# An antibody Fv against a y4mF family transcriptional regulator

The target was a y4mF family transcriptional regulator from Bacillaceae, or possibly one domain of it: MNNDGRKHELVNQAIEDFGGLLQDYRRKYFLTLEDMASLVGCSASYIHRIEHGKRNPEIDFRIKVLTMGMNWSTERVYLFLEEVIYREQKRKAE

The starting Fv, numbered sequentially along each chain, was: VH: EVHLVESGGALVKPGGSLKLSCAASGFISERDIRSWVRQTPDKRLEWVATINLINSRGYYPDSVKGQFTISRDNAKNTLYLQMSSLKSEDTAMYYCSIKDIDGDVYWGQGTSVTVSS VL: DVLMTQTPLSLPVSLGDQASISCKSSQSLLDSSGSNFLEWYLQKPGQSPKLLVYKVSNLNSGVPDRFSGSGSGTDFTLKISRVEAEDLGTYYCFQQGENQAAFGGGTKLEIK

Here is the predicted structure of the unmutated complex.
């Protein structure tokens, strides 16, 4: 597998489709909504709403989910933050 | 490199019990998904158990629920499958498998279970 | 439990032929993001199964581009554009969710 290409794809998904990324992870690791909520420290209902596009969590909460719930490395979190900053700067320049 | 070795397969009579083991070595993550999959004599593959290593919960298809129990020994990096009330339809080659976080899938060589009078 | 139905059960071919294998699920595999967790495996005689395709259409590392996967929801297809001798064996579709998984019944690709 191409680890660099997959890391880039996951970072883009974390920005563009956070709910889908979260649901894909839960399915891969056999985690119920309650299991993920316990890891993150929120309600199962909140996880469900994120996955179905009913909530758009802020960057700080996304980092909490990515690290506590999905065990992302420091390296991947940095790539995520870099991309968030880049897109925000590009949006302001438009 | 991940290596998986199953053991414990045997010939048993109907109603018997058996415990299979899967020893894992090489590069192993605590977040890898560990499963048992069986292949019946007609070459069908059947998922029979998965353990969630985050909360150690086992998951099973309806066909073996209440009959099979997946577990692990954290200290030995060993996966187990406890089988009870065995029936002729449980005759199969039993594989353990690991799916890592990158999506790579590793299989052992299998251990043979035969349930016959 | 989600049932996976593969057709055909046996697919005799000549080398160089196109091959097409169907997999149908009893429930939609489509998640809220439009993704499907559907994989294809090949098991050659005397070997363990090997992953060919993940998430419907993505080829695993080292899999030749004569393989392609497609489909969504309940209907999925694996195609081989030009069958080679190394492609012979039994093909299985596989799906999983948060608390269950299932294989299709298998399709044996063999020389006619």
């Amino acid at each position: 597998m191409n680890n660099d290409g997959r890391k880039h794809e996951l970072v883009n998904q974390a920005i563009e489709d956070f709910g889908g990324l979260l649901q894909d992870y839960r399915r891969k690791y056999f985690l119920t909504l309650e299991d993920m909520a316990s890891l993150v420290g929120c309600s199962a209902s909140y996880i469900h709403r994120i996955e179905h596009g009913k909530r758009n969590p802020e960057i700080d909460f996304r980092i909490k989910v990515l690290t506590m719930g999905m065990n992302w490395s420091t390296e991947r979190v940095y790539l995520f933050l870099e991309e968030v900053i880049y897109r925000e700067q590009k949006r302001k320049a438009e | 490199e991940v290596h998986l070795v199953e053991s414990g397969g045997a010939l048993v009579k109907p109603g018997g019990s058996l415990k299979l083991s899967c020893a894992a070595s090489g590069f192993i993550s605590e977040r890898d998904i560990r499963s048992w999959v069986r292949q019946t004599p007609d070459k069908r593959l059947e998922w029979v158990a998965t353990i969630n290593l985050i909360n150690s919960r086992g998951y099973y298809p309806d066909s073996v629920k209440g009959q099979f129990t997946i577990s692990r020994d954290n200290a030995k990096n060993t996966l187990y499958l406890q089988m009870s009330s065995l029936k002729s339809e449980d005759t199969a080659m039993y594989y353990c498998s690991i799916k890592d976080i990158d999506g790579d899938v590793y299989w052992g060589q299998g251990t043979s279970v035969t349930v016959s009078s | 439990d989600v049932l996976m139905t593969q057709t055909p059960l046996s697919l005799p071919v000549s080398l160089g032929d196109q091959a097409s294998i169907s997999c149908k699920s009893s429930q939609s595999l489509l998640d809220s993001s439009g993704s499907n967790f559907l994989e294809w495996y090949l098991q050659k005689p005397g070997q363990s199964p090997k992953l060919l395709v993940y998430k419907v259409s993505n080829l695993n590392s080292g899999v030749p581009d004569r393989f392609s996967g497609s489909g969504s929801g309940t209907d999925f297809t694996l195609k081989i554009s030009r069958v080679e001798a190394e492609d012979l064996g039994t093909y299985y579709c596989f799906q999983q969710g948060e608390n269950q998984a299932a294989f299709g019944g298998g399709t044996k690709l063999e020389i006619k």

All structures were predicted, and every binding outcome was computed from their interfaces rather than measured.

## The loops facing target K28 to F30

The first design combined heavy-chain Y59F and D102G and was computed to be unfavorable. In the parent sequence, heavy-chain Y59 rested against target F30, and the backbone of heavy-chain D102 hydrogen-bonded to target R6. The mutations removed a hydroxyl and introduced a flexible glycine, but the complex could no longer be modelled with confidence, and neither could be blamed individually.

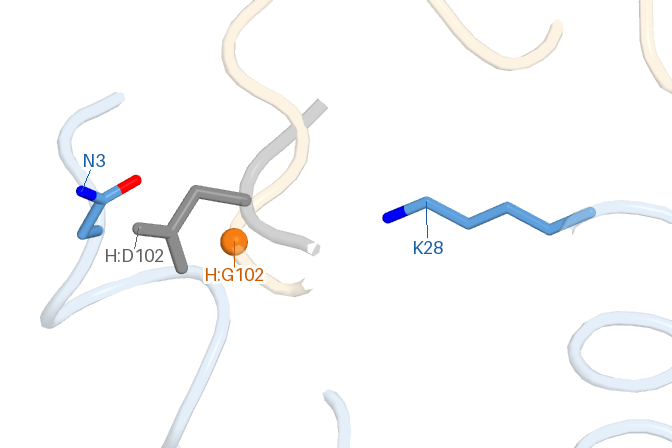
Heavy-chain D102G near target N3 and K28, with the old side chain in gray, the new one in orange and target residues in blue. Dashes in these pictures mark polar contacts in a single prediction; the text counts only contacts that most of the models share.

Heavy-chain G103Y left the computed outcome essentially unchanged. The tyrosine lay against target K28, which glycine had only grazed, while heavy-chain I101 lost contact with target Y29. One contact may simply have offset the other, and the parent sequence was retained.

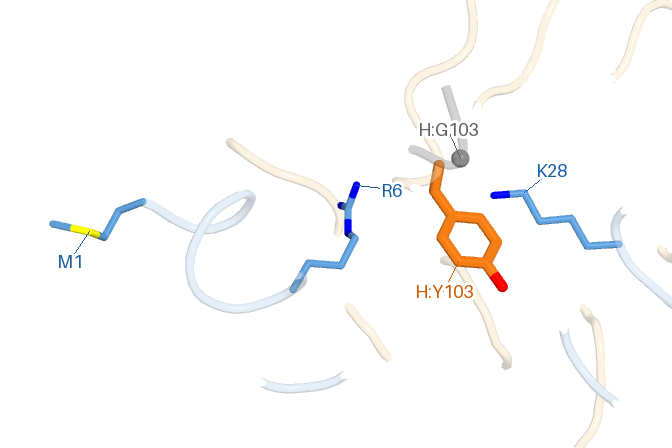
Heavy-chain G103Y with target M1, R6 and K28.

Pairing heavy-chain N52F with light-chain K55H was computed to be unfavorable. The asparagine had hydrogen-bonded to the backbone of target F30, and the lysine had formed a salt bridge with target D24. Phenylalanine has no side-chain donor and histidine is mostly uncharged, so either loss could explain why no reliable binding arrangement emerged.

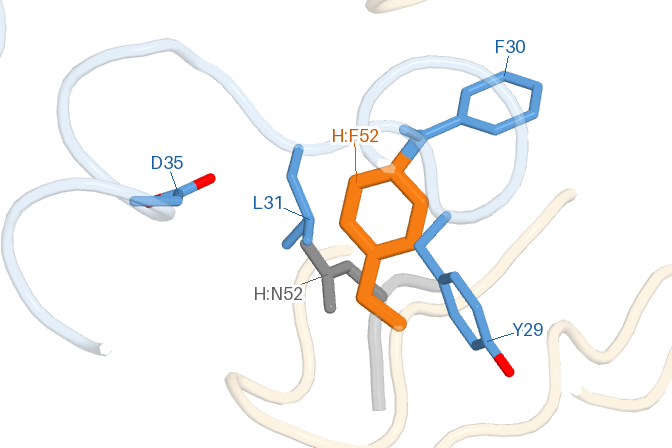
Heavy-chain N52F with target Y29, F30, L31 and D35.

Heavy-chain I54V and I101P together were computed to be favorable. Valine preserved the hydrophobic contacts with target L31 and L39. At heavy-chain position 101, a backbone hydrogen bond to target K28 and packing against target Y29 gave way to a backbone hydrogen bond to Y29, which heavy-chain N52 and K99 also now reached. Proline may have stiffened CDR-H3 in a useful shape, although its effect was not isolated. This design became the parent sequence.

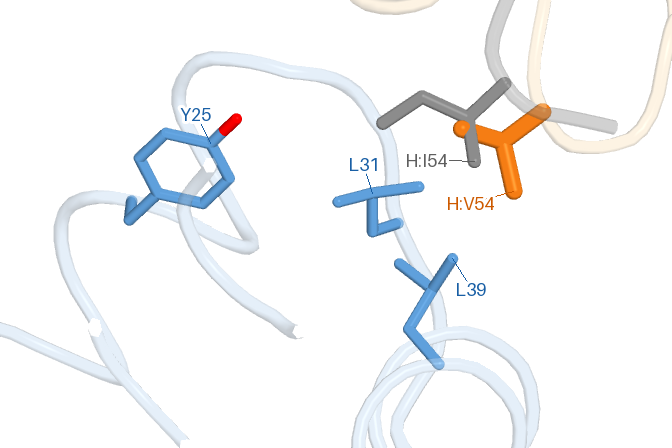
Heavy-chain I54V with target Y25, L31 and L39.

## The surfaces around target L39, N71 and D24

The computed effect of heavy-chain R31W with light-chain S33G was unfavorable. The arginine had touched target L39 and N71 and hydrogen-bonded to the backbone of target G69, whereas tryptophan made no persistent contact. Light-chain position 33 was marginal with either residue. The rigid indole probably suited this partly polar site poorly, though the glycine may also have contributed.

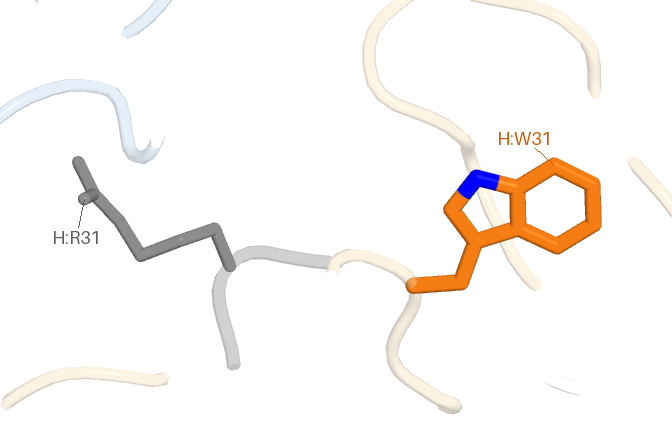
Heavy-chain R31W, with the old binder laid onto the new pose and no target residue close enough to be drawn.

Heavy-chain R31T alone was also computed to be unfavorable, and its placement on the target was uncertain. Threonine is much shorter than arginine, which suggested that this parent sequence relied on the longer reach toward target L39 and G69.

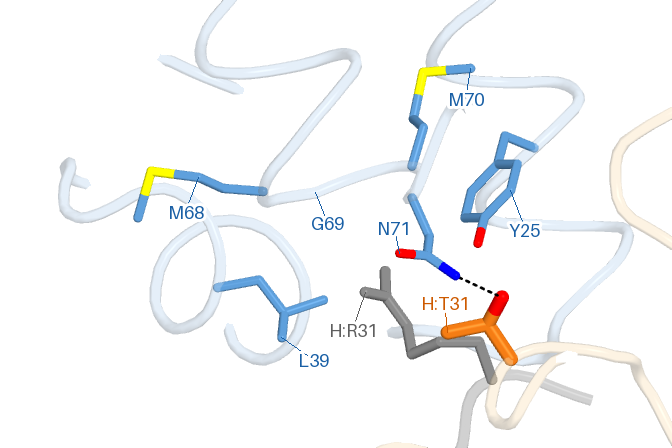
Heavy-chain R31T with target Y25, L39 and M68 to N71.

For heavy-chain R31K with light-chain G97A, the prediction was unfavorable. Lysine kept the charge and the contact with target N71, but it left target L39 and hydrogen-bonded to the backbone of target M68 instead of G69. The alanine, like the glycine, only brushed target R27 and F30, yet light-chain D31 and Q96 lost their polar bonds to R27. The cost could have arisen in either chain.

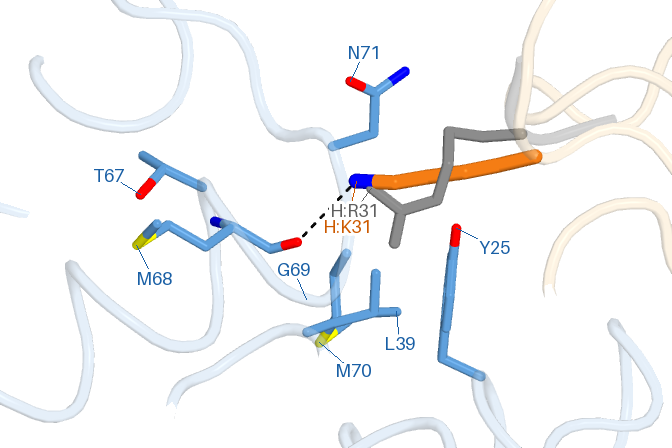
Heavy-chain R31K with target Y25, L39 and T67 to N71.

Light-chain S35Y was computed to be unfavorable. Serine had sat just within reach of target D24, and with tyrosine the model gave no dependable complex. Crowding by the ring was a plausible but unconfirmed cause.

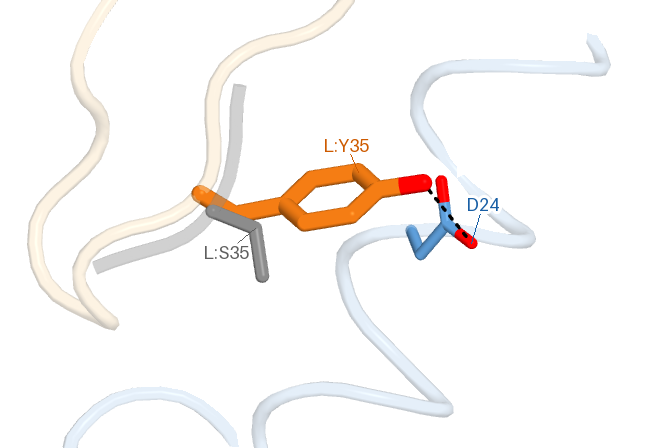
Light-chain S35Y beside target D24.

A favorable result was computed for heavy-chain L53F. Leucine had made no lasting contact, whereas phenylalanine reached target L31 and L39. Neighboring heavy-chain N52 gave up its bond to the target Y29 backbone, settled against target F30 and L31, and hydrogen-bonded to target D35. The larger ring probably covered a hydrophobic patch that had been partly exposed, and the mutation was carried into the parent sequence.

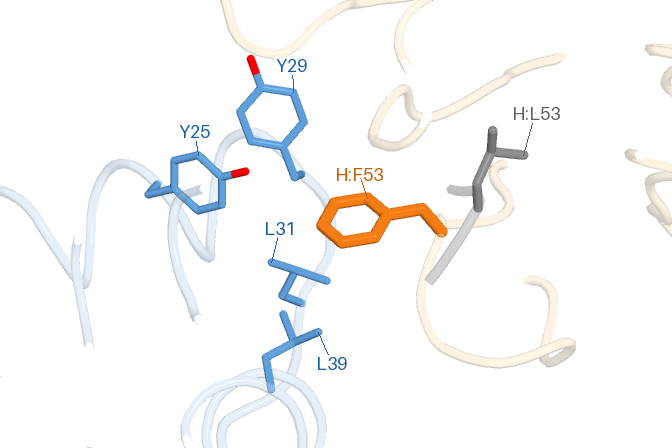
Heavy-chain L53F with target Y25, Y29, L31 and L39.

## The target helix from Q23 to Y29

Light-chain F37Y with Y54A was computed to be neutral and was not retained. The new tyrosine kept contact with target K28 but not R27, and the alanine gave up only glancing contacts with target R6 and E9. The light-chain Y54 ring therefore appeared to contribute little.

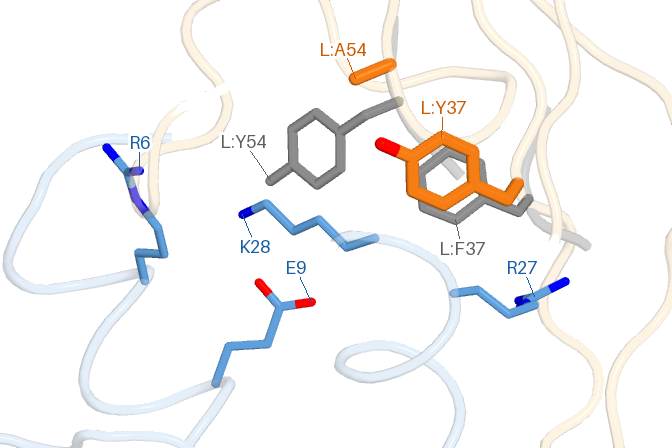
Light-chain F37Y and Y54A with target R6, E9, R27 and K28.

The design carrying heavy-chain K99L and light-chain D31A was computed to be favorable. Lysine had lain against target K28, and leucine contacted both K28 and Y29 without bringing a positive charge. The aspartate had formed a salt bridge with target R27 but also sat close to the like charge of target D24, while alanine scarcely reached the target. Light-chain S33 gained a backbone hydrogen bond to target Q23, and heavy-chain G103 gained one to target Y29. Relief of charge repulsion may have outweighed the lost salt bridge, although the mutations were not tested separately. Both entered the parent sequence.

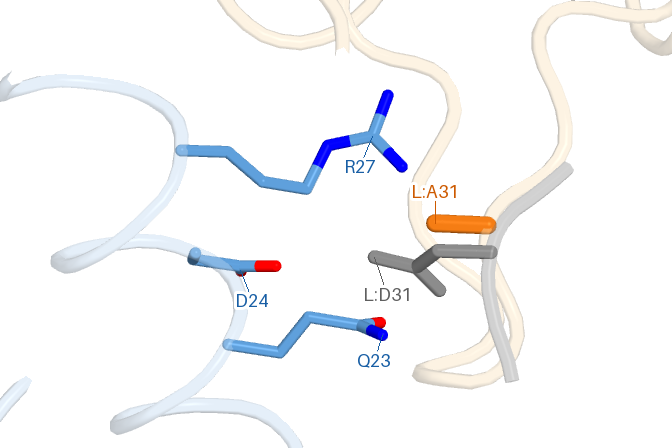
Light-chain D31A with target Q23, D24 and R27.

## The margins near target N71, R6 and E9

Heavy-chain R31T, revisited in this background, was computed to be neutral and was not adopted. Arginine by then hydrogen-bonded to the target M68 backbone and touched target N71. Threonine kept the N71 contact and hydrogen-bonded to it, while heavy-chain D102 gained a salt bridge with target R76. The contrast with the earlier result suggested that the intervening mutations, perhaps heavy-chain F53 covering target L39, had made the arginine less necessary.

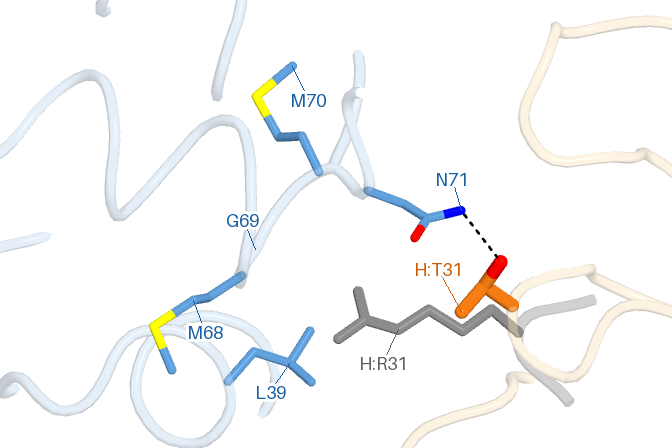
Heavy-chain R31T with target L39 and M68 to N71.

Light-chain N58R made no appreciable computed difference, so the parent sequence stood. A slight contact with target E9 became a salt bridge, but such pairs often yield little at an interface edge, where water competes for both charges.

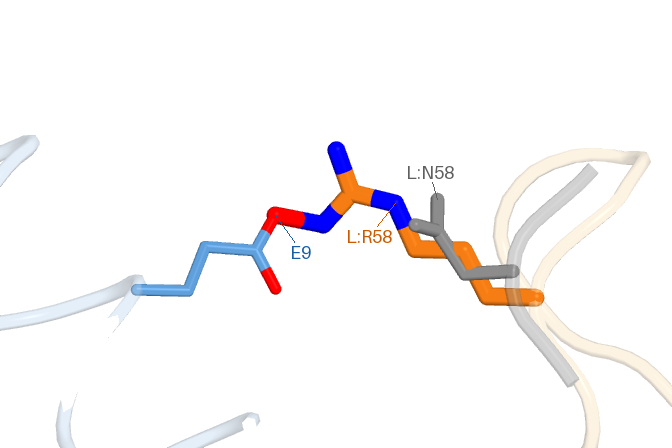
Light-chain N58R beside target E9.

The prediction for light-chain S61A was likewise neutral. Serine had only skimmed target M1 and N2, and alanine made no stable contact, so little seemed to depend on the hydroxyl. The mutation was set aside.

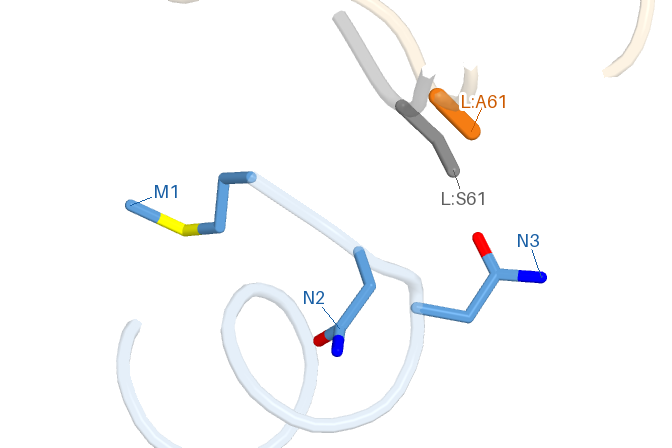
Light-chain S61A with target M1, N2 and N3.

Heavy-chain G103R was computed to be neither favorable nor unfavorable, and glycine was kept. Arginine preserved the backbone hydrogen bond to target Y29 and added side-chain contact with it, while light-chain E39 formed a salt bridge with target K28. As with tyrosine earlier, the position apparently accommodated bulk without benefiting from it.

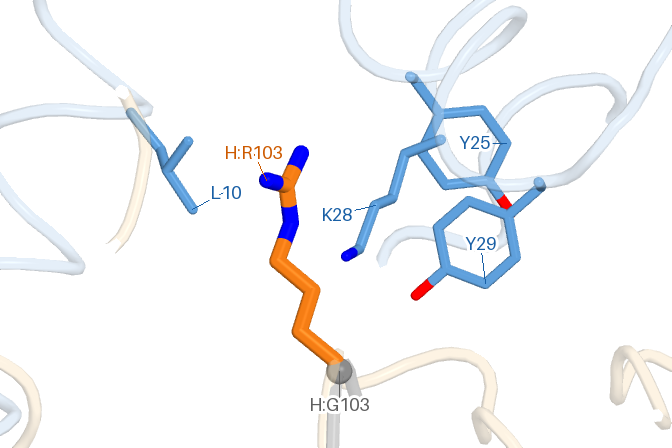
Heavy-chain G103R with target L10, Y25, K28 and Y29.

Combining light-chain N58R with N60E left the prediction about level with the parent sequence, which was retained. Weak asparagine contacts became salt bridges with target E9 and R6, respectively. Even complementary charges at both positions seemed to offer little on this flank.

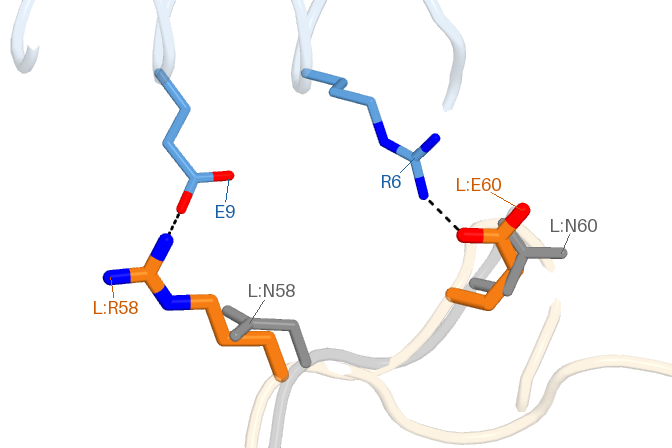
Light-chain N58R and N60E with target R6 and E9.

## The loops bordering target D24 to F30

Heavy-chain D102L with light-chain N99D was computed to be neutral. Leucine, like aspartate, remained at the fringe of target Y29. The light-chain asparagine's hydrogen bond to the target F30 backbone disappeared, as expected when an amide donor becomes a carboxylate. That bond appeared dispensable unless the leucine compensated, and neither mutation was kept.

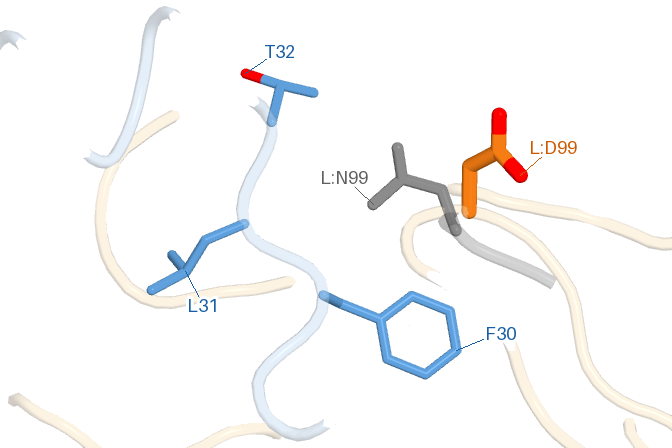
Light-chain N99D with target F30, L31 and T32.

Light-chain F37W with Y54H produced no clear computed change and was not carried forward. Tryptophan kept contact with target D24 and exchanged R27 for K28, while histidine lost the tyrosine's contact with target R6. Together with the earlier pair at these positions, this suggested that different aromatic rings could serve at light-chain position 37.

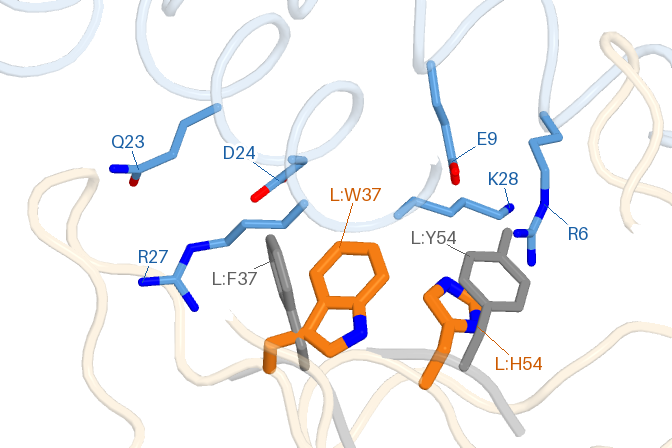
Light-chain F37W and Y54H with target R6, E9, Q23, D24, R27 and K28.

## The complete interface

The best design carried heavy-chain L53F, I54V, K99L and I101P with light-chain D31A. It was computed to be far more favorable than the starting Fv, although its interface was predicted with only moderate confidence.

Its sequence was: VH: EVHLVESGGALVKPGGSLKLSCAASGFISERDIRSWVRQTPDKRLEWVATINFVNSRGYYPDSVKGQFTISRDNAKNTLYLQMSSLKSEDTAMYYCSILDPDGDVYWGQGTSVTVSS VL: DVLMTQTPLSLPVSLGDQASISCKSSQSLLASSGSNFLEWYLQKPGQSPKLLVYKVSNLNSGVPDRFSGSGSGTDFTLKISRVEAEDLGTYYCFQQGENQAAFGGGTKLEIK

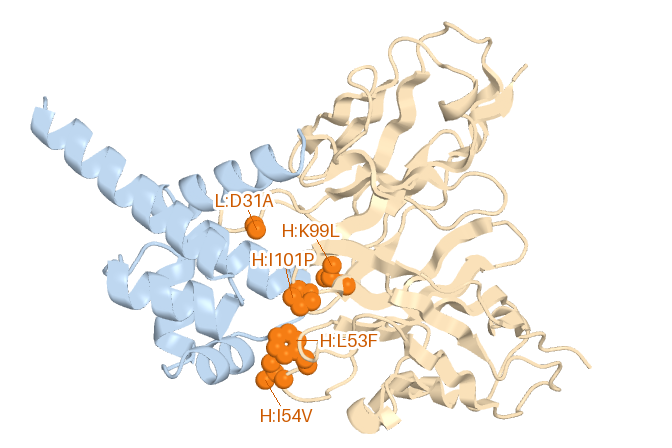
The final complex, with the target in pale blue, the binder in pale orange and side chains that differ from the start as orange spheres.

The predictions favored hydrophobic coverage of the target from K28 to L31 and at L39. Heavy-chain F53 and V54 covered target L31 and L39, with the aromatic ring at position 53 providing the only gain traced to a single mutation. Heavy-chain W47, T50 and Y59 surrounded target F30, while heavy-chain L99 and the backbone around P101 engaged target K28 and Y29. Polar partners bordered this core: heavy-chain N52 and N55 for target D35, light-chain Q96 for the target R27 and K28 backbone, and light-chain K55 and E98 for target D24 and R26.

Near target D24, the predictions favored small, uncharged residues at light-chain positions 31 and 35 and an aromatic one at 37. They argued against tyrosine at light-chain position 35 and against replacing heavy-chain N52 and light-chain K55, or Y59 and D102 of the heavy chain, with the pairs tested. Heavy-chain R31 was best retained, though threonine was tolerated once the core had changed. Extra bulk at heavy-chain position 103 and added salt bridges to target R6 and E9 brought no predicted advantage.